# Nanobody side chains against a helical face of a PH domain-containing protein

A surface that mixes aromatic rings with charged groups poses a chemical problem: a binder has to cover the rings without stranding polar atoms away from water. The target here, a PH domain-containing protein from Gammaproteobacteria, presented such a surface on its helices.

Target sequence: MKLRWSDRSTDDLAEIYWYIARNNPQNAKQWVDKLRKRARDAAHSALIGRIVPELGQADIREVFVEHYRIVYRVEDDGISVLTVFEGHRVLKL

Starting nanobody: AVQLQASGGGFVQPGGSLRLSCAASGFTIRDYNTGWFRQAPGKEREFVSAIILSGGTTYYADSVKGRFTISRDNSKNTVYLQMNSLRAEDTATYYCAAVGGYLNSQPEDYDYWGQGTQVTVSS

A model of the two together, with the target as the first chain:
Amino acid sequence: MKLRWSDRSTDDLAEIYWYIARNNPQNAKQWVDKLRKRARDAAHSALIGRIVPELGQADIREVFVEHYRIVYRVEDDGISVLTVFEGHRVLKL
Amino acid sequence: AVQLQASGGGFVQPGGSLRLSCAASGFTIRDYNTGWFRQAPGKEREFVSAIILSGGTTYYADSVKGRFTISRDNSKNTVYLQMNSLRAEDTATYYCAAVGGYLNSQPEDYDYWGQGTQVTVSS
């Protein structure tokens, strides 16, 4: 099962890291590692995520870590993460 | 083979400027996040600056903000570090490094390292 990260989602992880790292770099790394682990788990069972309600497309799904949304596309051999962001923000693809 | 070559170090007076270069070969710098780290004698390697793959967002250690500027020239496959207003505490070996994953300040997460270039700031 393949897990791919778009350029956008890789930049999103960096943004999350640096936001938290202003206060605590170790917490920032642990948090981003948790997001990456959740995405890896989703790659093993791509339909475990719910359909993104903003889009209603069966191949665009999401999983959560607390208030963070991990939005991905289901692919034949795994997933591609499209974006990662705090859930109070507007989804932009 | 993936290689990084750092250059541009030297001796400079306090308040002076230097420009470091990190030239990549065997890969395109657009495919990797690239950053600068430094290590003074007896200290751990510490983050200096980095530039994100897309969009060009830059990050700096607090100790260098406002004095150092990172930039990237994709046509030359090179990342630069412009160091202004240099201080004695900036004396260190400077390393460039590249990571295939997300950009962070943890040296242990970086996959490729260049040889260092010495920067010495003294009266």

All structures and changes in binding below were computed, and none was measured. Each trial made one swap in the incumbent, the best design so far, and was judged against it.

## Trial 1: R30S

Binder Arg30, in CDR1, had no lasting contact with the target. With serine there, the design came out ahead in the prediction and became the incumbent. Ser30 had no lasting contact either, so the contacts did not explain the gain.

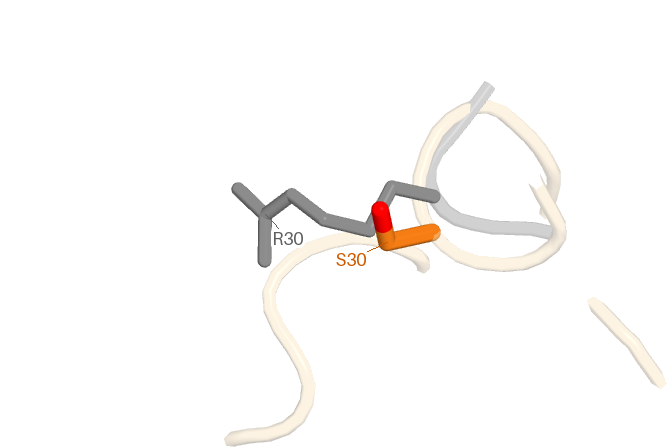
R30S, with the old side chain gray and the new one orange; target residues, blue in other close-ups, were too distant to draw. In every panel, a dashed line is a polar contact in that particular model; the text counts only contacts that most of the models share.

## Trial 2: L53R

In the binder's CDR2, Leu53 rested against target Asp7. The arginine variant was expected to be a stronger binder and was carried forward. Arg53 only grazed target Asp7 and Thr10, while binder Tyr102 gained contact with Thr10. A positive charge probably suited this acidic stretch better than a hydrocarbon did.

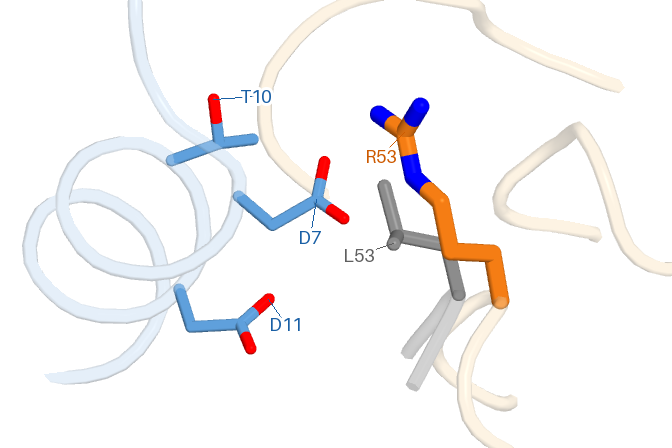
L53R beside target Asp7, Thr10 and Asp11.

## Trial 3: L103A

Binder Leu103, in CDR3, made a backbone hydrogen bond to target Trp18. Trimming it to alanine left the prediction about level, and the incumbent stayed. The bond survived, binder Tyr59 reached target Ala14, and binder Tyr102 left target Thr10. The leucine side chain apparently added little.

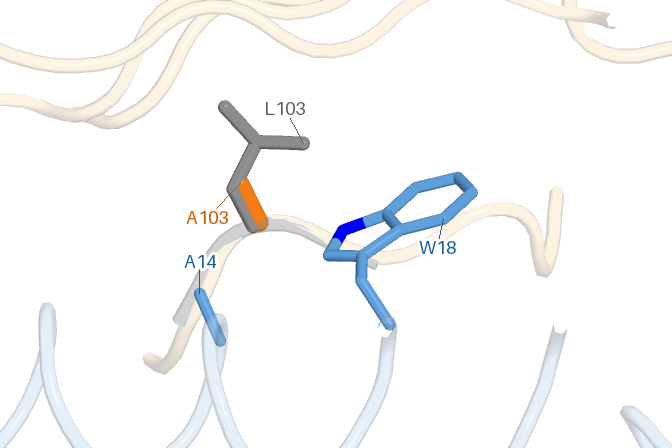
L103A with target Ala14 and Trp18.

## Trial 4: N104D

Asn104 of the binder's CDR3 lay against target Tyr17. Aspartate came out far behind in the prediction. It still touched Tyr17, but binder Gln106 stopped packing against that ring and binder Tyr102 lost target Thr10. Because the two side chains are nearly the same shape, the likely cost was a negative charge partly shielded from water.

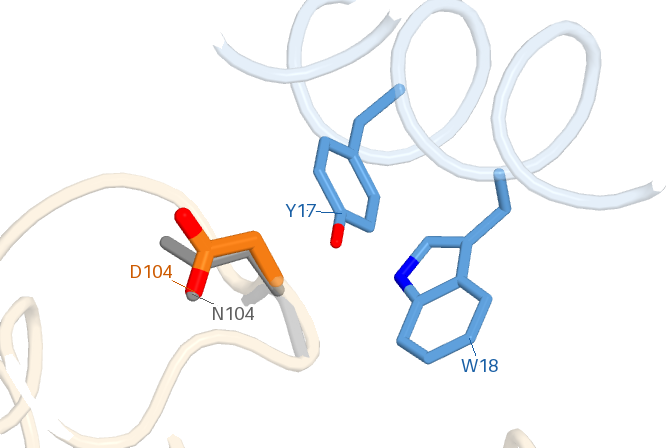
N104D near target Tyr17 and Trp18.

## Trial 5: S105W

Binder Ser105, also in CDR3, nestled against target Tyr17 and Trp18 and hydrogen-bonded to Tyr17 through both backbone and side chain. With tryptophan, the design was expected to be a much weaker binder. It could not be placed reliably on the target, plausibly because an indole overfilled the space serine had occupied.

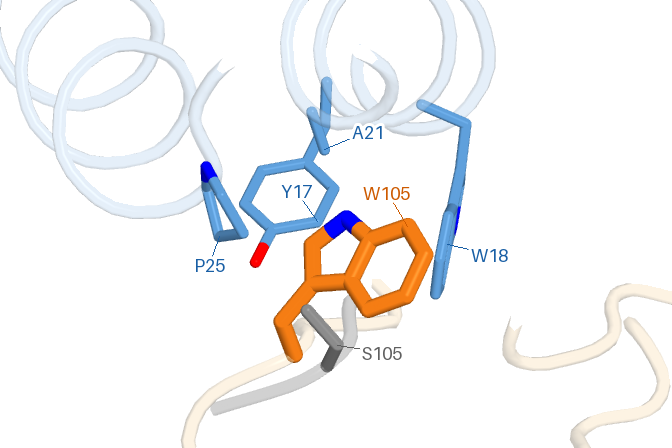
S105W laid onto the earlier design's pose, with target Tyr17, Trp18, Ala21 and Pro25.

## Trial 6: R53F

Phenylalanine replaced binder Arg53, which had brushed target Asp7 and Thr10. The swap came out behind in the prediction, so arginine remained. Phe53 leaned on Asp7 as leucine had, suggesting that nonpolar contact with this acidic residue was worth less than an opposite charge nearby.

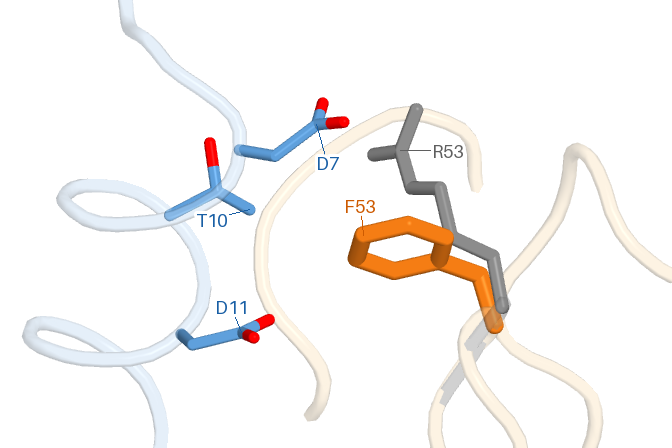
R53F with target Asp7, Thr10 and Asp11.

## Trial 7: S105V

Valine took the place of binder Ser105, whose hydroxyl bonded to target Tyr17. The prediction put this variant far behind. Val105 kept the backbone bond and touched both target Tyr17 and Trp18, but had no hydroxyl to offer. Hydrogen bonds from binder Leu103 to Trp18 and binder Gln106 to Tyr17 also vanished, as though the branched side chain had displaced the loop. New bonds from binder Arg53 to target Thr10 and the backbone of target Trp5 did not compensate.

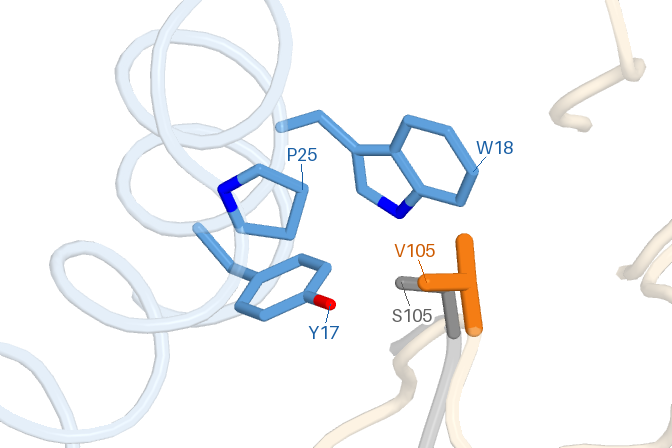
S105V among target Tyr17, Trp18 and Pro25.

## Trial 8: Y59F

Binder Tyr59, in CDR2, pressed against target Trp18, and this swap removed only its hydroxyl. The result was expected to be a far weaker binder. Phe59 still met Trp18, so the contacts left the loss unexplained. The hydroxyl may have had a polar role that they did not capture.

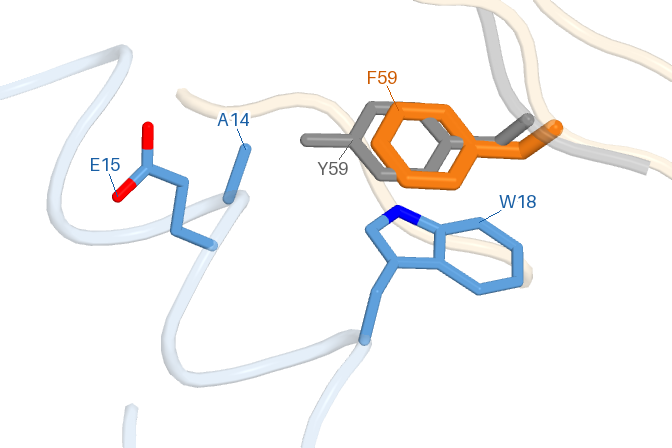
Y59F beside target Ala14, Glu15 and Trp18.

## Trial 9: Y59A

Alanine removed the whole ring that binder Tyr59 held against target Trp18. This design came out far behind in the prediction, with no dependable arrangement of the complex. Losing the hydroxyl and the aromatic surface together probably took away an important support.

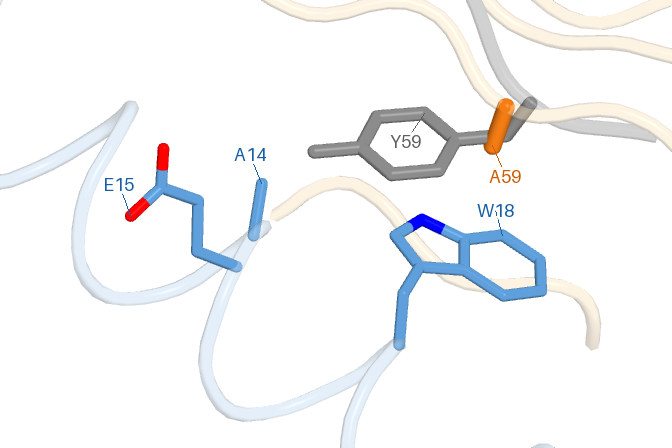
Y59A with target Ala14, Glu15 and Trp18.

## Trial 10: S105I

Binder Ser105, tucked against target Tyr17 and Trp18, became isoleucine. A much weaker binder was expected. Ile105 touched both rings and also target Pro25, but the same hydrogen bonds disappeared as with valine. Extra nonpolar contact seemed a poor substitute for a small residue with a hydroxyl.

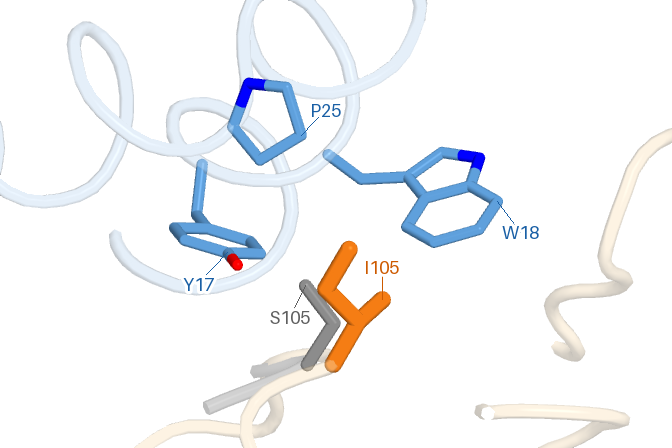
S105I among target Tyr17, Trp18 and Pro25.

## Trial 11: R53N

Binder Arg53, in light contact with target Asp7 and Thr10, was exchanged for asparagine. The variant fell behind the incumbent in the prediction. Asn53 found no steady partner, which suggested that polarity alone could not replace arginine's charge and reach.

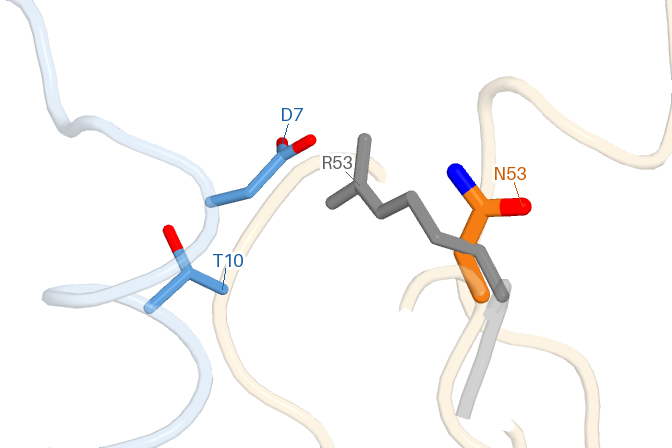
R53N near target Asp7 and Thr10.

## Trial 12: T28S

Thr28, in the binder's CDR1, made no sustained contact with the target. Serine came out about even in the prediction and was not adopted. It too stayed clear of the target, so the missing methyl group presumably had little to affect.

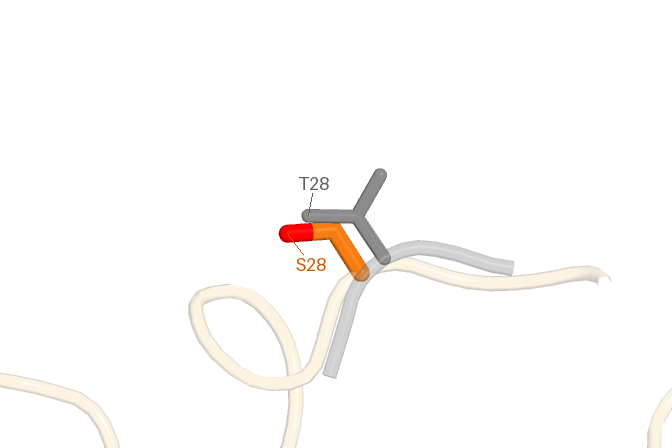
T28S, with no target residue near enough to draw.

## Trial 13: Y102F

Binder Tyr102, in CDR3, lay among target Thr10, Leu13, Ala14, Tyr17, Val32 and Arg36. Without its hydroxyl, the design was expected to be a far weaker binder. Of those partners Phe102 kept only Leu13 and Arg36, and it picked up target Trp5. Binder Leu103 lost its backbone bond to target Trp18, although binder Arg53 gained bonds to Trp5 and Thr10. The hydroxyl had no identified bonding partner, but it may have helped to orient the ring and thereby the loop.

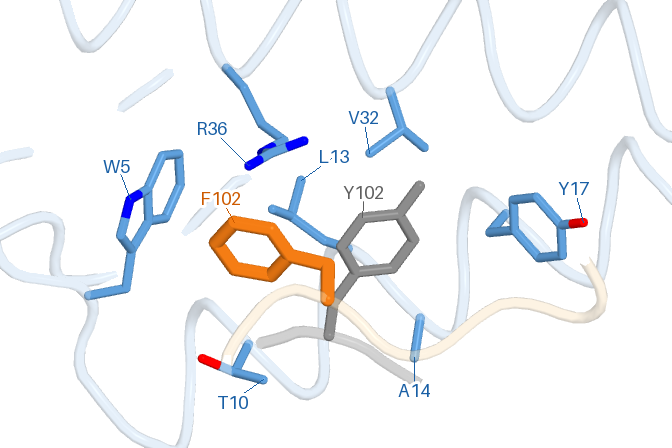
Y102F surrounded by target Trp5, Thr10, Leu13, Ala14, Tyr17, Val32 and Arg36.

## Trial 14: N104V

Valine replaced binder Asn104, a neighbour of target Tyr17. It came out behind in the prediction. Val104 still touched Tyr17, but binder Gln106 lost both its hydrogen bond and its packing there. New contacts, including a bond from binder Tyr102 to target Asp33, suggested that the loop had settled differently, at a net cost.

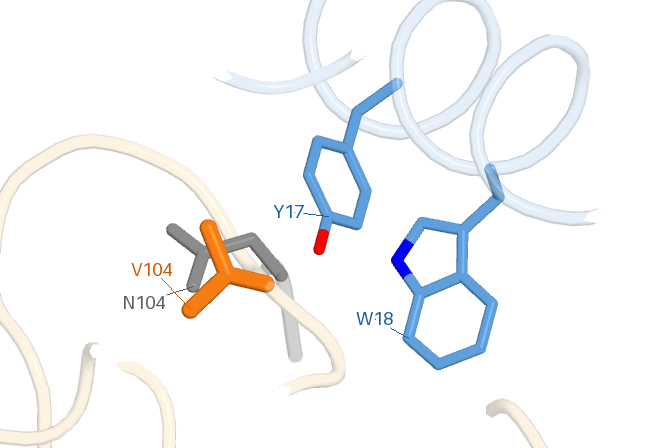
N104V beside target Tyr17 and Trp18.

## Trial 15: N104Y

This swap put tyrosine where binder Asn104 met target Tyr17. The variant was expected to be a much weaker binder, and its position on the target was uncertain. The ring may have been too large for a spot that seemed to suit a compact, neutral amide.

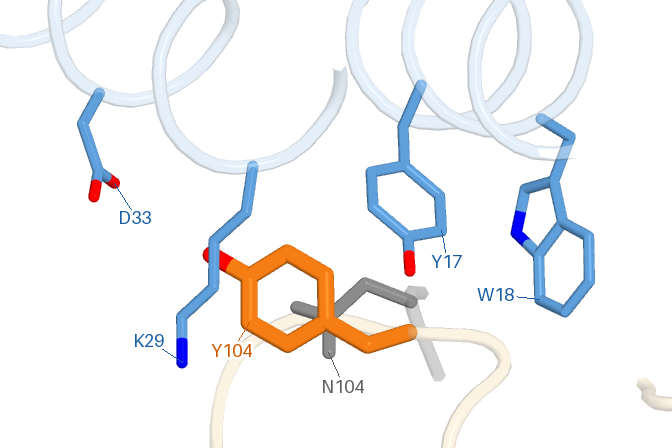
N104Y with target Tyr17, Trp18, Lys29 and Asp33.

## Trial 16: L103V

Binder Leu103, which engaged target Trp18 only through a backbone hydrogen bond, was shortened to valine. The design came out ahead in the prediction and became the incumbent. Val103 kept the bond and also settled against Trp18. Binder Tyr59 gained target Ala14, while packing was lost between binder Tyr102 and target Arg36 and between binder Gln106 and target Tyr17. Alanine had produced the same Ala14 contact without benefit, so the likelier reason was that valine, branching close to the backbone, fitted against the indole.

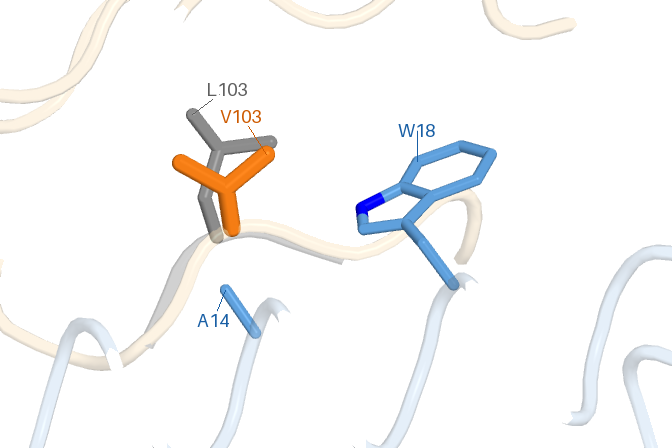
L103V with target Ala14 and Trp18.

## Trial 17: E108R

Glu108, in the binder's CDR3, made only glancing contact with target Lys29. Reversing its charge left the prediction essentially unchanged, and glutamate was kept. Arg108 had no persistent target contact, consistent with a position mostly exposed to water.

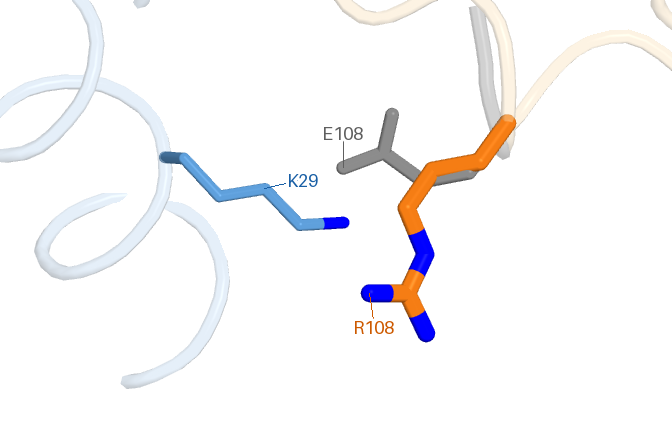
E108R near target Lys29.

## Trial 18: D109S

Binder Asp109, further along CDR3, formed a salt bridge with target Lys29. The serine variant was expected to bind about as well, and the incumbent stood. Ser109 gave up the bridge and found no replacement. The ion pair probably contributed little, as often happens where water competes for both charges.

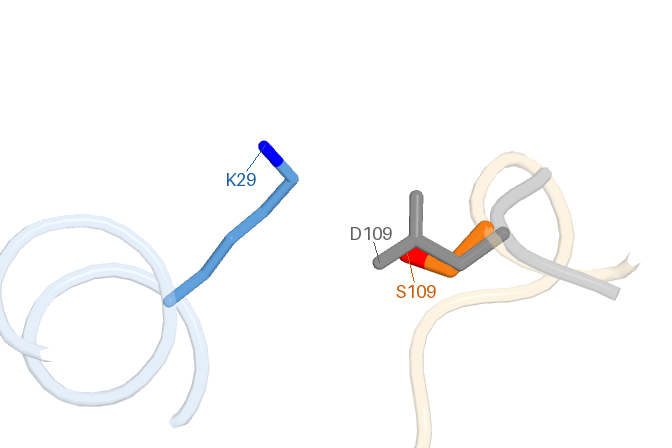
D109S near target Lys29.

## R30S/L53R/L103V

The best design carried these three swaps and came out far ahead of the start in the prediction. Its interface was modelled with confidence, and in it binder Arg53 formed a salt bridge with target Asp7.

Final nanobody: AVQLQASGGGFVQPGGSLRLSCAASGFTISDYNTGWFRQAPGKEREFVSAIIRSGGTTYYADSVKGRFTISRDNSKNTVYLQMNSLRAEDTATYYCAAVGGYVNSQPEDYDYWGQGTQVTVSS

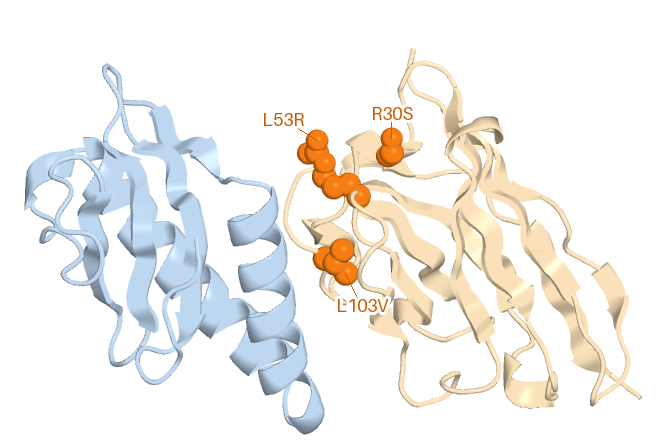
The whole final complex, with the target pale blue, the binder pale orange and the side chains of R30S/L53R/L103V as orange spheres.

## What the predictions favored

The modelled interface centred on target Tyr17 and Trp18, held mainly by the binder's CDR3. In that loop the predictions favored tyrosine at 102, a short branched valine at 103, a neutral asparagine at 104 and a small, hydrogen-bonding serine at 105, with Gln106 adding a bond to target Tyr17. Binder Tyr59 and the untested framework residue Phe47 also covered target Trp18. At binder position 53, near target Asp7, positively charged arginine outranked every neutral residue tried. Serine was preferred to arginine at binder position 30 for no evident reason, while the swaps at 28, 108 and 109 mattered little.

The predictions argued against enlarging binder Ser105, making Asn104 acidic, nonpolar or bulky, and removing the hydroxyl from Tyr59 or Tyr102. Around the target's two aromatic residues, even swaps that looked conservative could carry a large predicted cost.